# Tuning a nanobody against ferredoxin III

The starting design was a nanobody (VHH) modelled against bacterial ferredoxin III.

Target sequence: MRVFTTRGGKEWIPRYVFSIDKDNCIGCGRCYKVCGRDVLSLVEQDEDNDEDIKPYMDIANPDNCIGCEACSRVCPKKCFTHMEVQA

Starting nanobody: QVQLVESGGGLVQPGGSLRLSCAASGIDSDDYYMGWYRQAPGKQRELVARSKGDILYRYADSVKGRFTISRDNDKSTVYLQMNSLKPEDTAVYYCNIRVLDDEHLTWEKSWGQGTQVTVSS

Computed backbone of the complex, before any changes:
Amino acid sequence: MRVFTTRGGKEWIPRYVFSIDKDNCIGCGRCYKVCGRDVLSLVEQDEDNDEDIKPYMDIANPDNCIGCEACSRVCPKKCFTHMEVQA
Amino acid sequence: QVQLVESGGGLVQPGGSLRLSCAASGIDSDDYYMGWYRQAPGKQRELVARSKGDILYRYADSVKGRFTISRDNDKSTVYLQMNSLKPEDTAVYYCNIRVLDDEHLTWEKSWGQGTQVTVSS
Repeated sequence: MRVFTTRGGKEWIPRYVFSIDKDNCIGCGRCYKVCGRDVLSLVEQDEDNDEDIKPYMDIANPDNCIGCEACSRVCPKKCFTHMEVQA
Repeated sequence: QVQLVESGGGLVQPGGSLRLSCAASGIDSDDYYMGWYRQAPGKQRELVARSKGDILYRYADSVKGRFTISRDNDKSTVYLQMNSLKPEDTAVYYCNIRVLDDEHLTWEKSWGQGTQVTVSS
């Protein structure tokens, strides 16, 4: 298990993005803005009527995640699940 | 309230170009979905182009490579650059903006009145 420290020496354990509740997601993009590491991608569901947008956030590049959980903290719908890496 | 005014439509020959503008007022954020839709006589309104800021772009297959959606944040204006126009592009073009209501976490849609584009020889 990898353990990191703050500048002050306190230990913390990364919790990496595991899943997103796509049905609950409203596509606001706050998590995308705060992440900045190309982990997430905003996508749209296919609909017969293109006027009814169904956007959601998807995990595009999970290997870029550093486990900071910033995306979960800004999500107004609490769509994220994070997990520790089992080394 | 969001108000939208489209302009830039008109008559153009096949192969020509037009640039549509959508001036928006009443938006207090740069964080919104913006789009262009079109409706030809006797047909349902269809998506032409849609984006959310710089992080999502979607174009109808029939216009991909020919049309480009963009915006100017300083002017609160959304654009549709239409190149290589075809008679099939003849329609009324509508601007659409969706702004998030932070209180209810819902998207609120606003539509313009439309601008006519006619592609004819």

Every structure and binding effect described here was computed, not measured. Numbering runs sequentially along each chain rather than following an antibody scheme, and residues belong to the nanobody unless assigned to the target.

The nanobody sat mostly on the target's loops. Tyr33 in CDR1 and Trp107 in CDR3 hydrogen-bonded to the target backbone at Gly27 and Ile26, respectively, while Leu105 rested on target Ile26 and Pro76. CDR2 covered target Tyr32 and Leu42, with Arg50 and Arg58 forming salt bridges to target Glu44. Framework residues Tyr37, Arg45 and Trp111 gathered around target Glu51.

## Round 1: D31E/L56Y

In mutant D31E/L56Y, predicted target binding was enhanced. Asp31 had only grazed target Cys28, whereas the longer glutamate reached a salt bridge with target Arg30. In CDR2, Tyr56 kept leucine's packing against target Leu42 and Glu44, extended it to Val43 and hydrogen-bonded to Glu44. Either mutation could have supplied the gain, and both entered the working design.

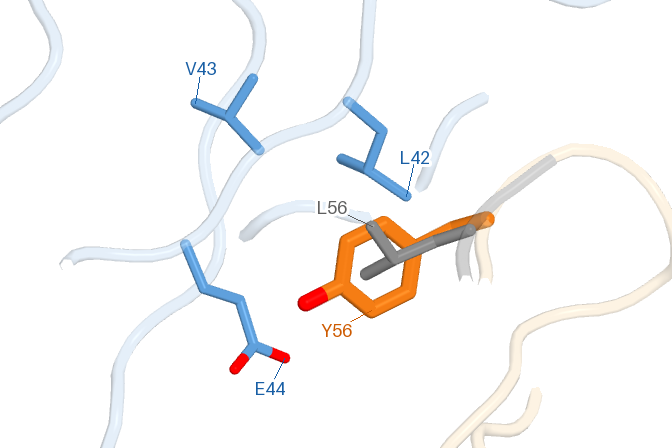
L56Y beside target Leu42, Val43 and Glu44, with the old side chain gray, the new one orange and target residues blue. The close-ups each come from a single predicted structure, whose polar contacts are dashed; the description keeps to bonds found in a majority of the models.

## Round 2: E31Y/I55K

The computed outcome of E31Y/I55K was a large loss of binding. The variant could not be placed reliably, so only the old contacts offered clues. Tyrosine lacked the charge that had paired Glu31 with target Arg30, and lysine put a charge where Ile55 had lain against target Tyr32 and Leu42.

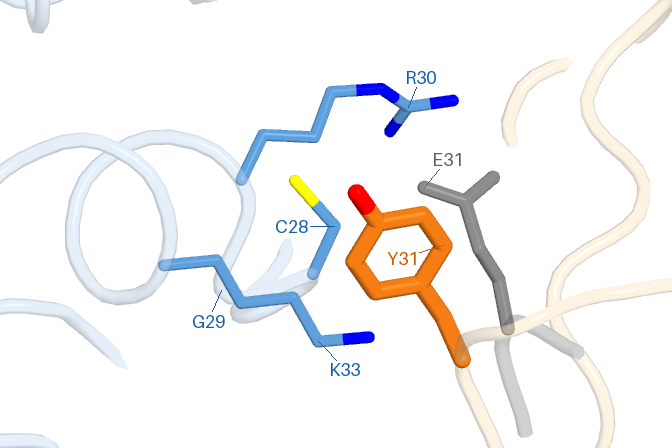
E31Y with target Cys28, Gly29, Arg30 and Lys33.

## Round 3: L105R

The model suggested that L105R left affinity far lower than before. In the working design, this CDR3 leucine nestled against target Ile26, Pro76 and Lys77. Arginine kept the latter contacts but lost Ile26 and came close to target Arg30. Lost hydrophobic packing and repulsion between positive charges probably both hurt.

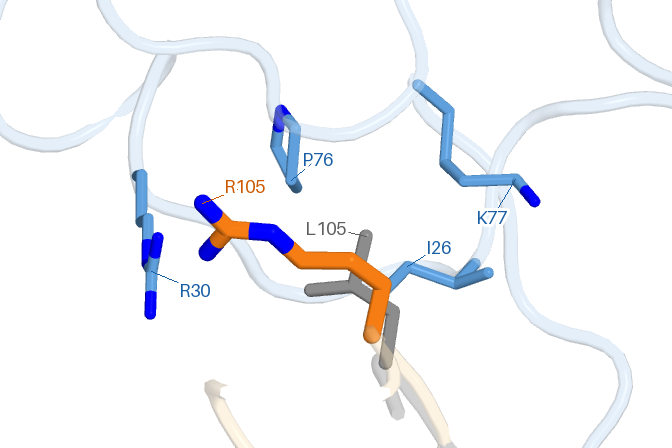
L105R with target Ile26, Arg30, Pro76 and Lys77.

## Round 4: Y56M/R58S

The Y56M/R58S variant was expected to keep roughly the working design's affinity. Methionine gave up tyrosine's hydrogen bond but lay against target Leu42, Glu44 and Pro55. Nearby, serine replaced the Arg58 salt bridge to target Glu44 with a hydrogen bond. These contacts seemed an adequate substitute, but the pair was not adopted.

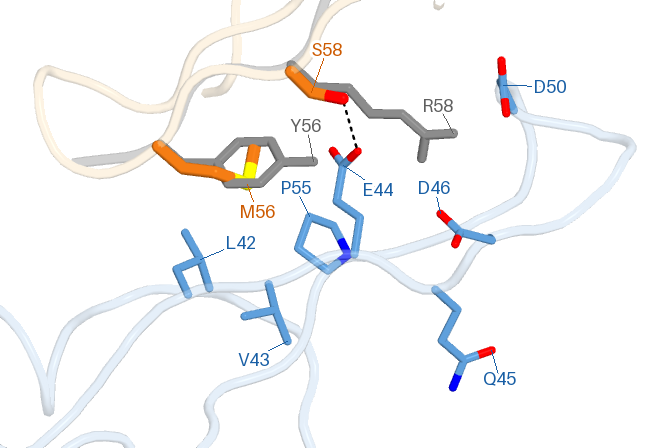
Y56M/R58S near target Leu42, Glu44 and Pro55.

## Round 5: Y33G/R98Y

The modelled complex suggested that Y33G/R98Y greatly loosened binding. Glycine removed the ring that had touched target Leu42 and Pro55, along with its hydrogen bond to the Gly27 backbone. In CDR3, Tyr98 lost arginine's hydrogen bond to the backbone of target Glu51. Neither replacement found a lasting contact.

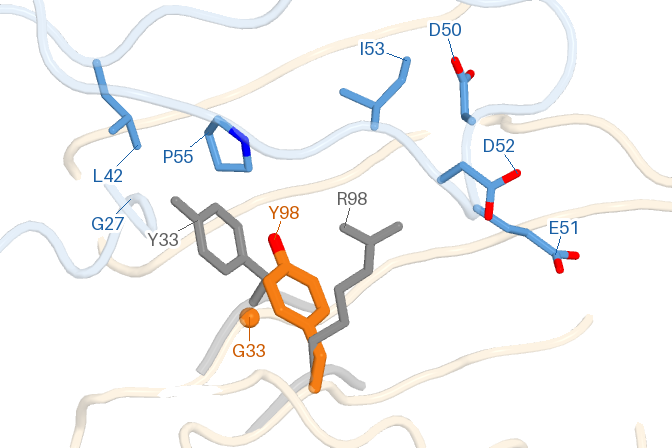
Y33G/R98Y with target Gly27, Leu42, Glu51 and Pro55.

## Round 6: I55V/L105T

In mutant I55V/L105T, predicted binding was diminished. Val55 still reached target Tyr32 and Leu42, as isoleucine had. The smaller, more polar Thr105 retained only target Lys77, letting go of Ile26 and Pro76. That made position 105 the likelier cause, although the mutations were not tested separately.

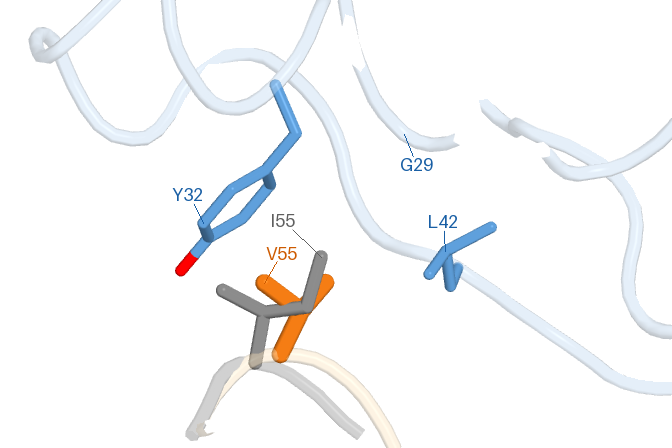
I55V with target Gly29, Tyr32 and Leu42.

## Round 7: Y56R/R58S

The predicted outcome of Y56R/R58S was a loss of binding. Arg56 formed a salt bridge with target Glu44 but abandoned Leu42 and Val43, while Ser58 made no stable contact. The same serine had been tolerated beside Met56 in round 4, suggesting that hydrophobic coverage at position 56 was worth more than a charge pair.

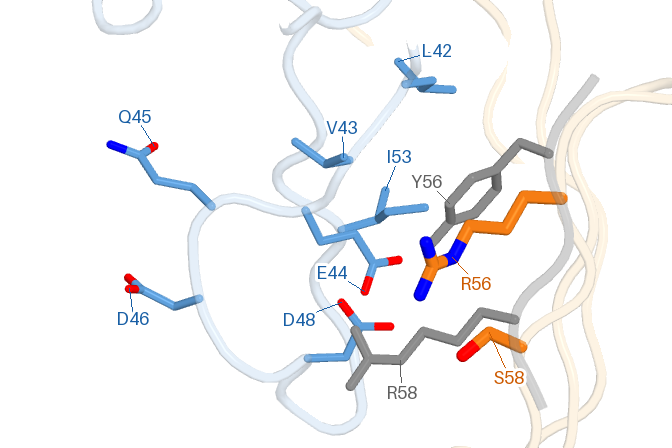
Y56R/R58S near target Leu42, Val43 and Glu44.

## Round 8: Y33R/K52L

According to the model, Y33R/K52L left affinity about where it was. Arg33 stayed against target Pro55, and Leu52 in CDR2 against target Leu42, but the old hydrogen bonds to the target backbone at Gly27 and Cys28 disappeared. The contacts did not explain why this cost so little. The working design was unchanged.

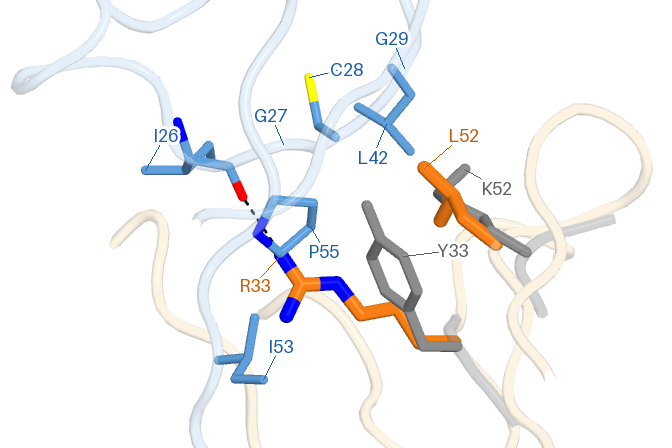
Y33R/K52L with target Gly27, Cys28, Leu42 and Pro55.

## Round 9: R58K/L105P

The R58K/L105P variant was predicted to lose much of its affinity. Lysine preserved the charge at position 58 but only brushed target Glu44, losing the salt bridge. Pro105 held target Pro76 without reaching Ile26 or Lys77, and its rigid backbone may also have strained CDR3.

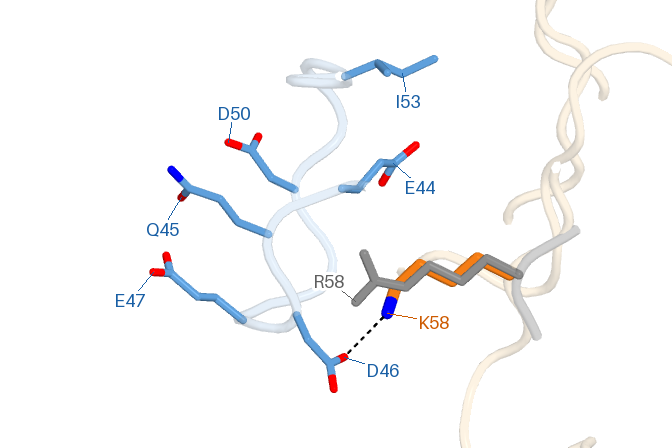
R58K near target Glu44, Asp46, Glu47 and Asp50.

## Round 10: L105G/K109R

In the modelled complex, L105G/K109R loosened binding sharply. Arg109 in CDR3 reproduced lysine's hydrogen bond to the backbone of target Glu51 and its salt bridge with target Asp52. Gly105, having no side chain, scarcely met target Ile26, so the missing leucine was the more plausible explanation.

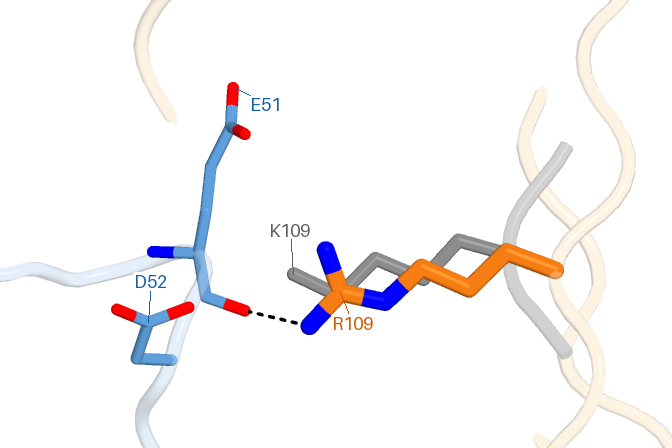
K109R with target Glu51 and Asp52.

## Round 11: Y33H/R58Q

For mutant Y33H/R58Q, computed binding was greatly diminished, and no dependable bound arrangement emerged. Histidine may have been too short to replace the Tyr33 hydrogen bond to target Gly27, and neutral glutamine could not reproduce the Arg58 salt bridge to target Glu44.

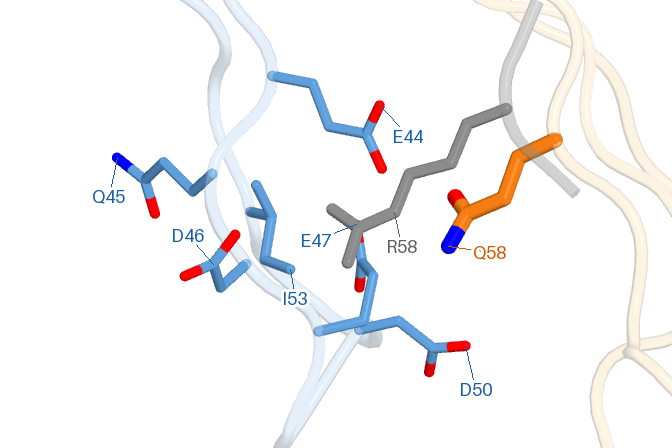
R58Q near target Glu44, Asp46, Asp50 and Ile53.

## Round 12: L105R/W107L

The modelled result of L105R/W107L was a large loss of binding, with the nanobody's placement left uncertain. Trp107 had hydrogen-bonded to the backbone of target Ile26 and leaned on Cys28, and a leucine side chain cannot donate such a bond. Since L105R was already damaging alone, the cost of removing tryptophan remained unknown.

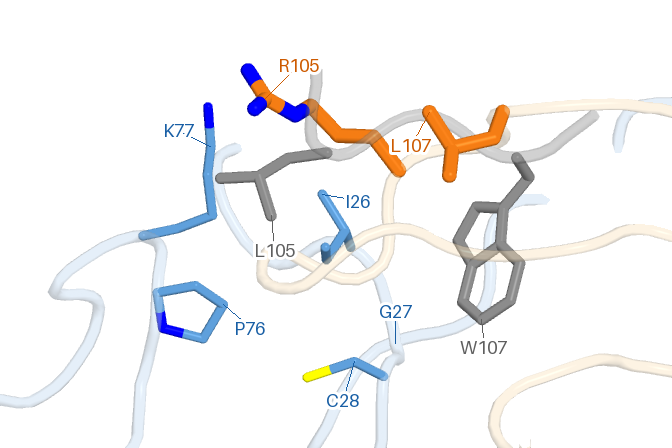
L105R/W107L laid onto the earlier design's pose, with target Ile26, Cys28, Pro76 and Lys77.

## Round 13: E31D/Y56P

The model put the affinity of E31D/Y56P below that of the working design. Returning to aspartate broke the salt bridge with target Arg30, and proline kept none of the Tyr56 contacts. Neighboring Tyr57 stepped in against target Leu42 and hydrogen-bonded to Glu44, perhaps cushioning the loss, although Ile55 slipped off target Leu42.

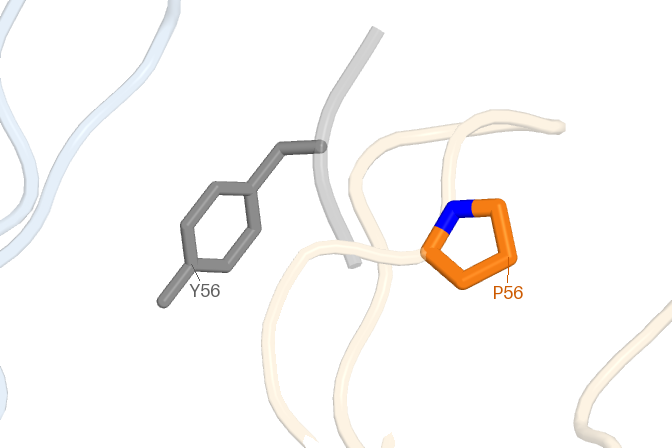
Y56P with the old binder laid onto the new pose and no target residue close enough to draw.

## Round 14: L105D

The L105D variant was expected to lose a great deal of affinity. Aspartate formed a salt bridge with target Lys77 but surrendered Ile26 and Pro76. With either charge faring badly here, the site appeared to need nonpolar bulk, even when an ionic partner was available.

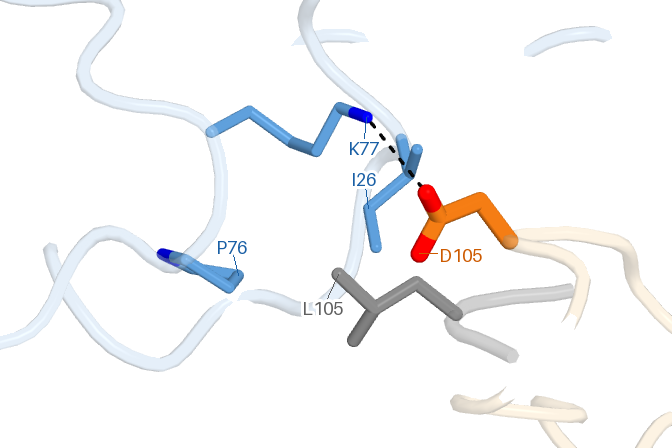
L105D with target Ile26, Pro76 and Lys77.

## Round 15: R98D

The modelled complex suggested that R98D tightened binding. Arg98 had hydrogen-bonded to the backbone of target Glu51, whereas aspartate settled against target Lys54 in a salt bridge. Although this target loop is rich in acidic residues, its lysine was apparently the more useful partner for position 98.

Tyr33 also gained packing with target Gly27 and Lys54, and Tyr37 picked up a hydrogen bond to the backbone of target Glu51. Leu47 and Arg50 released target Asp50. R98D joined the working design.

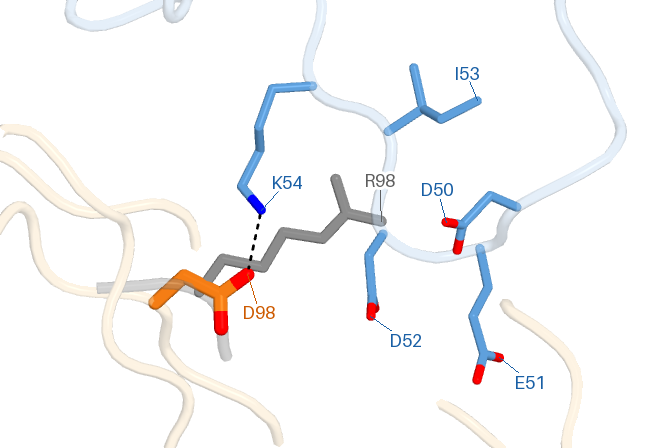
R98D beside the target loop from Asp50 to Lys54.

## Round 16: Y33L/D98I

In mutant Y33L/D98I, predicted binding fell steeply, and the model found no trustworthy fit. Isoleucine could not maintain the new salt bridge to target Lys54, and leucine lacked the hydroxyl for bonding to target Gly27. Purely nonpolar side chains probably suited this region poorly, though each mutation's share was unclear.

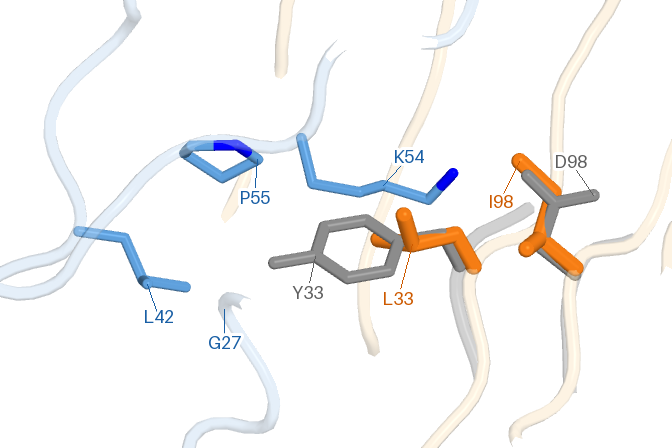
Y33L/D98I laid onto the earlier design's pose, with target Gly27, Leu42, Lys54 and Pro55.

## Round 17: G53E

The computed outcome of G53E was no real change in binding. This CDR2 glycine had made no consistent contact, and glutamate added a salt bridge to target Lys33. However, Asp30 lost its own bridge to that lysine, Lys52 ended up near its positive charge, and Arg45 lost its bridge to target Glu51. Gains and losses may have cancelled, and the mutation was not kept.

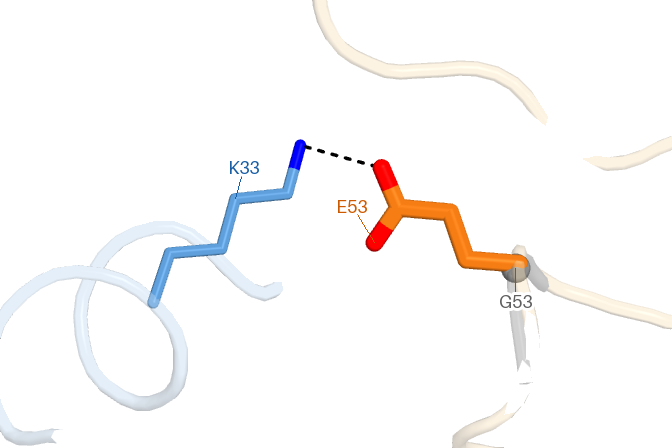
G53E with target Lys33.

## Round 18: K52L/R58G

The model suggested that K52L/R58G left affinity higher than before. The mutated residues' own contacts did not explain it: both only skimmed the target, having lost the Lys52 hydrogen bond to target Cys28 and the Arg58 salt bridge to target Glu44.

Arg50, however, gained a salt bridge with target Glu44 and packing against Lys54 and Pro55. Removing long, positive neighbors may have let it settle more favorably. Both mutations were carried forward.

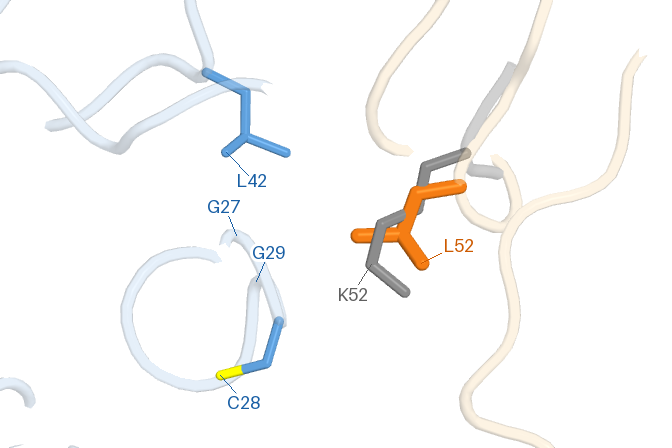
K52L with target Gly27, Cys28, Gly29 and Leu42.

## Round 19: D102G

The D102G variant was predicted to keep about the same affinity. Glycine removed a CDR3 salt bridge to target Arg30 and offered nothing in its place. That bridge may have been dispensable because Glu31 also paired with the same arginine. The mutation was not adopted.

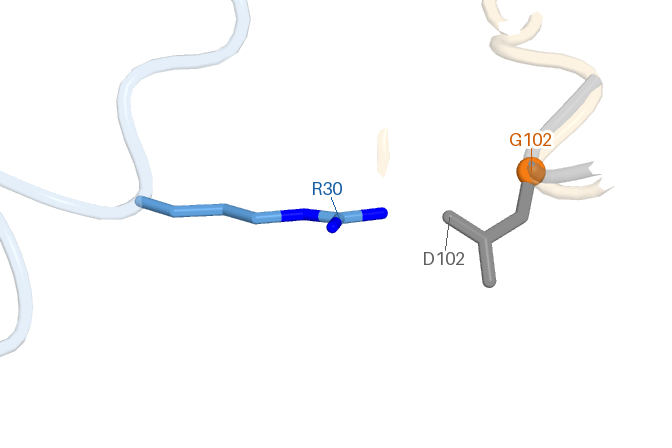
D102G with target Arg30.

## The resulting design

The best design came from round 18 and carried D31E/K52L/L56Y/R58G/R98D. Its predicted binding was far better than the starting nanobody's, and its interface was modelled with confidence.

Final sequence: QVQLVESGGGLVQPGGSLRLSCAASGIDSDEYYMGWYRQAPGKQRELVARSLGDIYYGYADSVKGRFTISRDNDKSTVYLQMNSLKPEDTAVYYCNIDVLDDEHLTWEKSWGQGTQVTVSS

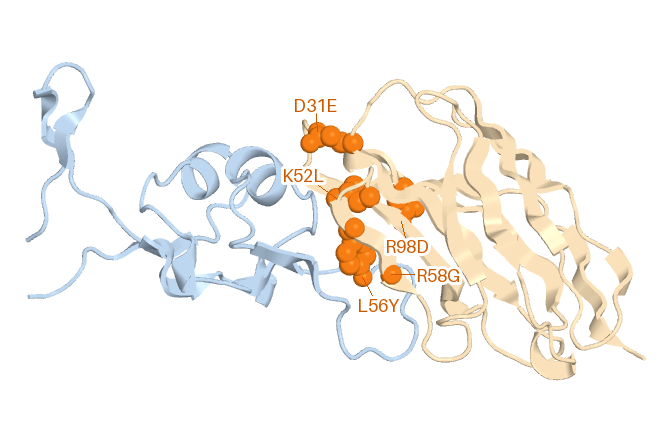
The whole final complex, with the target pale blue, the binder pale orange and side chains that differ from the start as orange spheres.

## What this target wants from a binder

The predictions most consistently favored leucine at position 105, covering target Ile26, Pro76 and Lys77. Charged replacements were very costly alone, and threonine, proline and glycine all appeared in losing pairs. Nearby Trp107 bonded to the target backbone, though it was never tested separately.

At position 56, the models preferred a large, mostly hydrophobic side chain spanning target Leu42 and Glu44. Tyrosine and methionine served, while variants with arginine or proline fell behind. Tyr33 looked worth keeping against target Gly27 and Pro55: pairs containing glycine, histidine or leucine there did poorly, although one containing arginine was tolerated.

The favored charges were aspartate at 98 facing target Lys54 and, with less direct evidence, glutamate at 31 facing target Arg30 and arginine at 50 facing target Glu44. Positions 52 and 58 did better when they shed their positive charges together, and salt bridges from 53 and 102 made little difference. Above all, the predictions argued against buying a salt bridge at the expense of hydrophobic packing on target Ile26 or Leu42.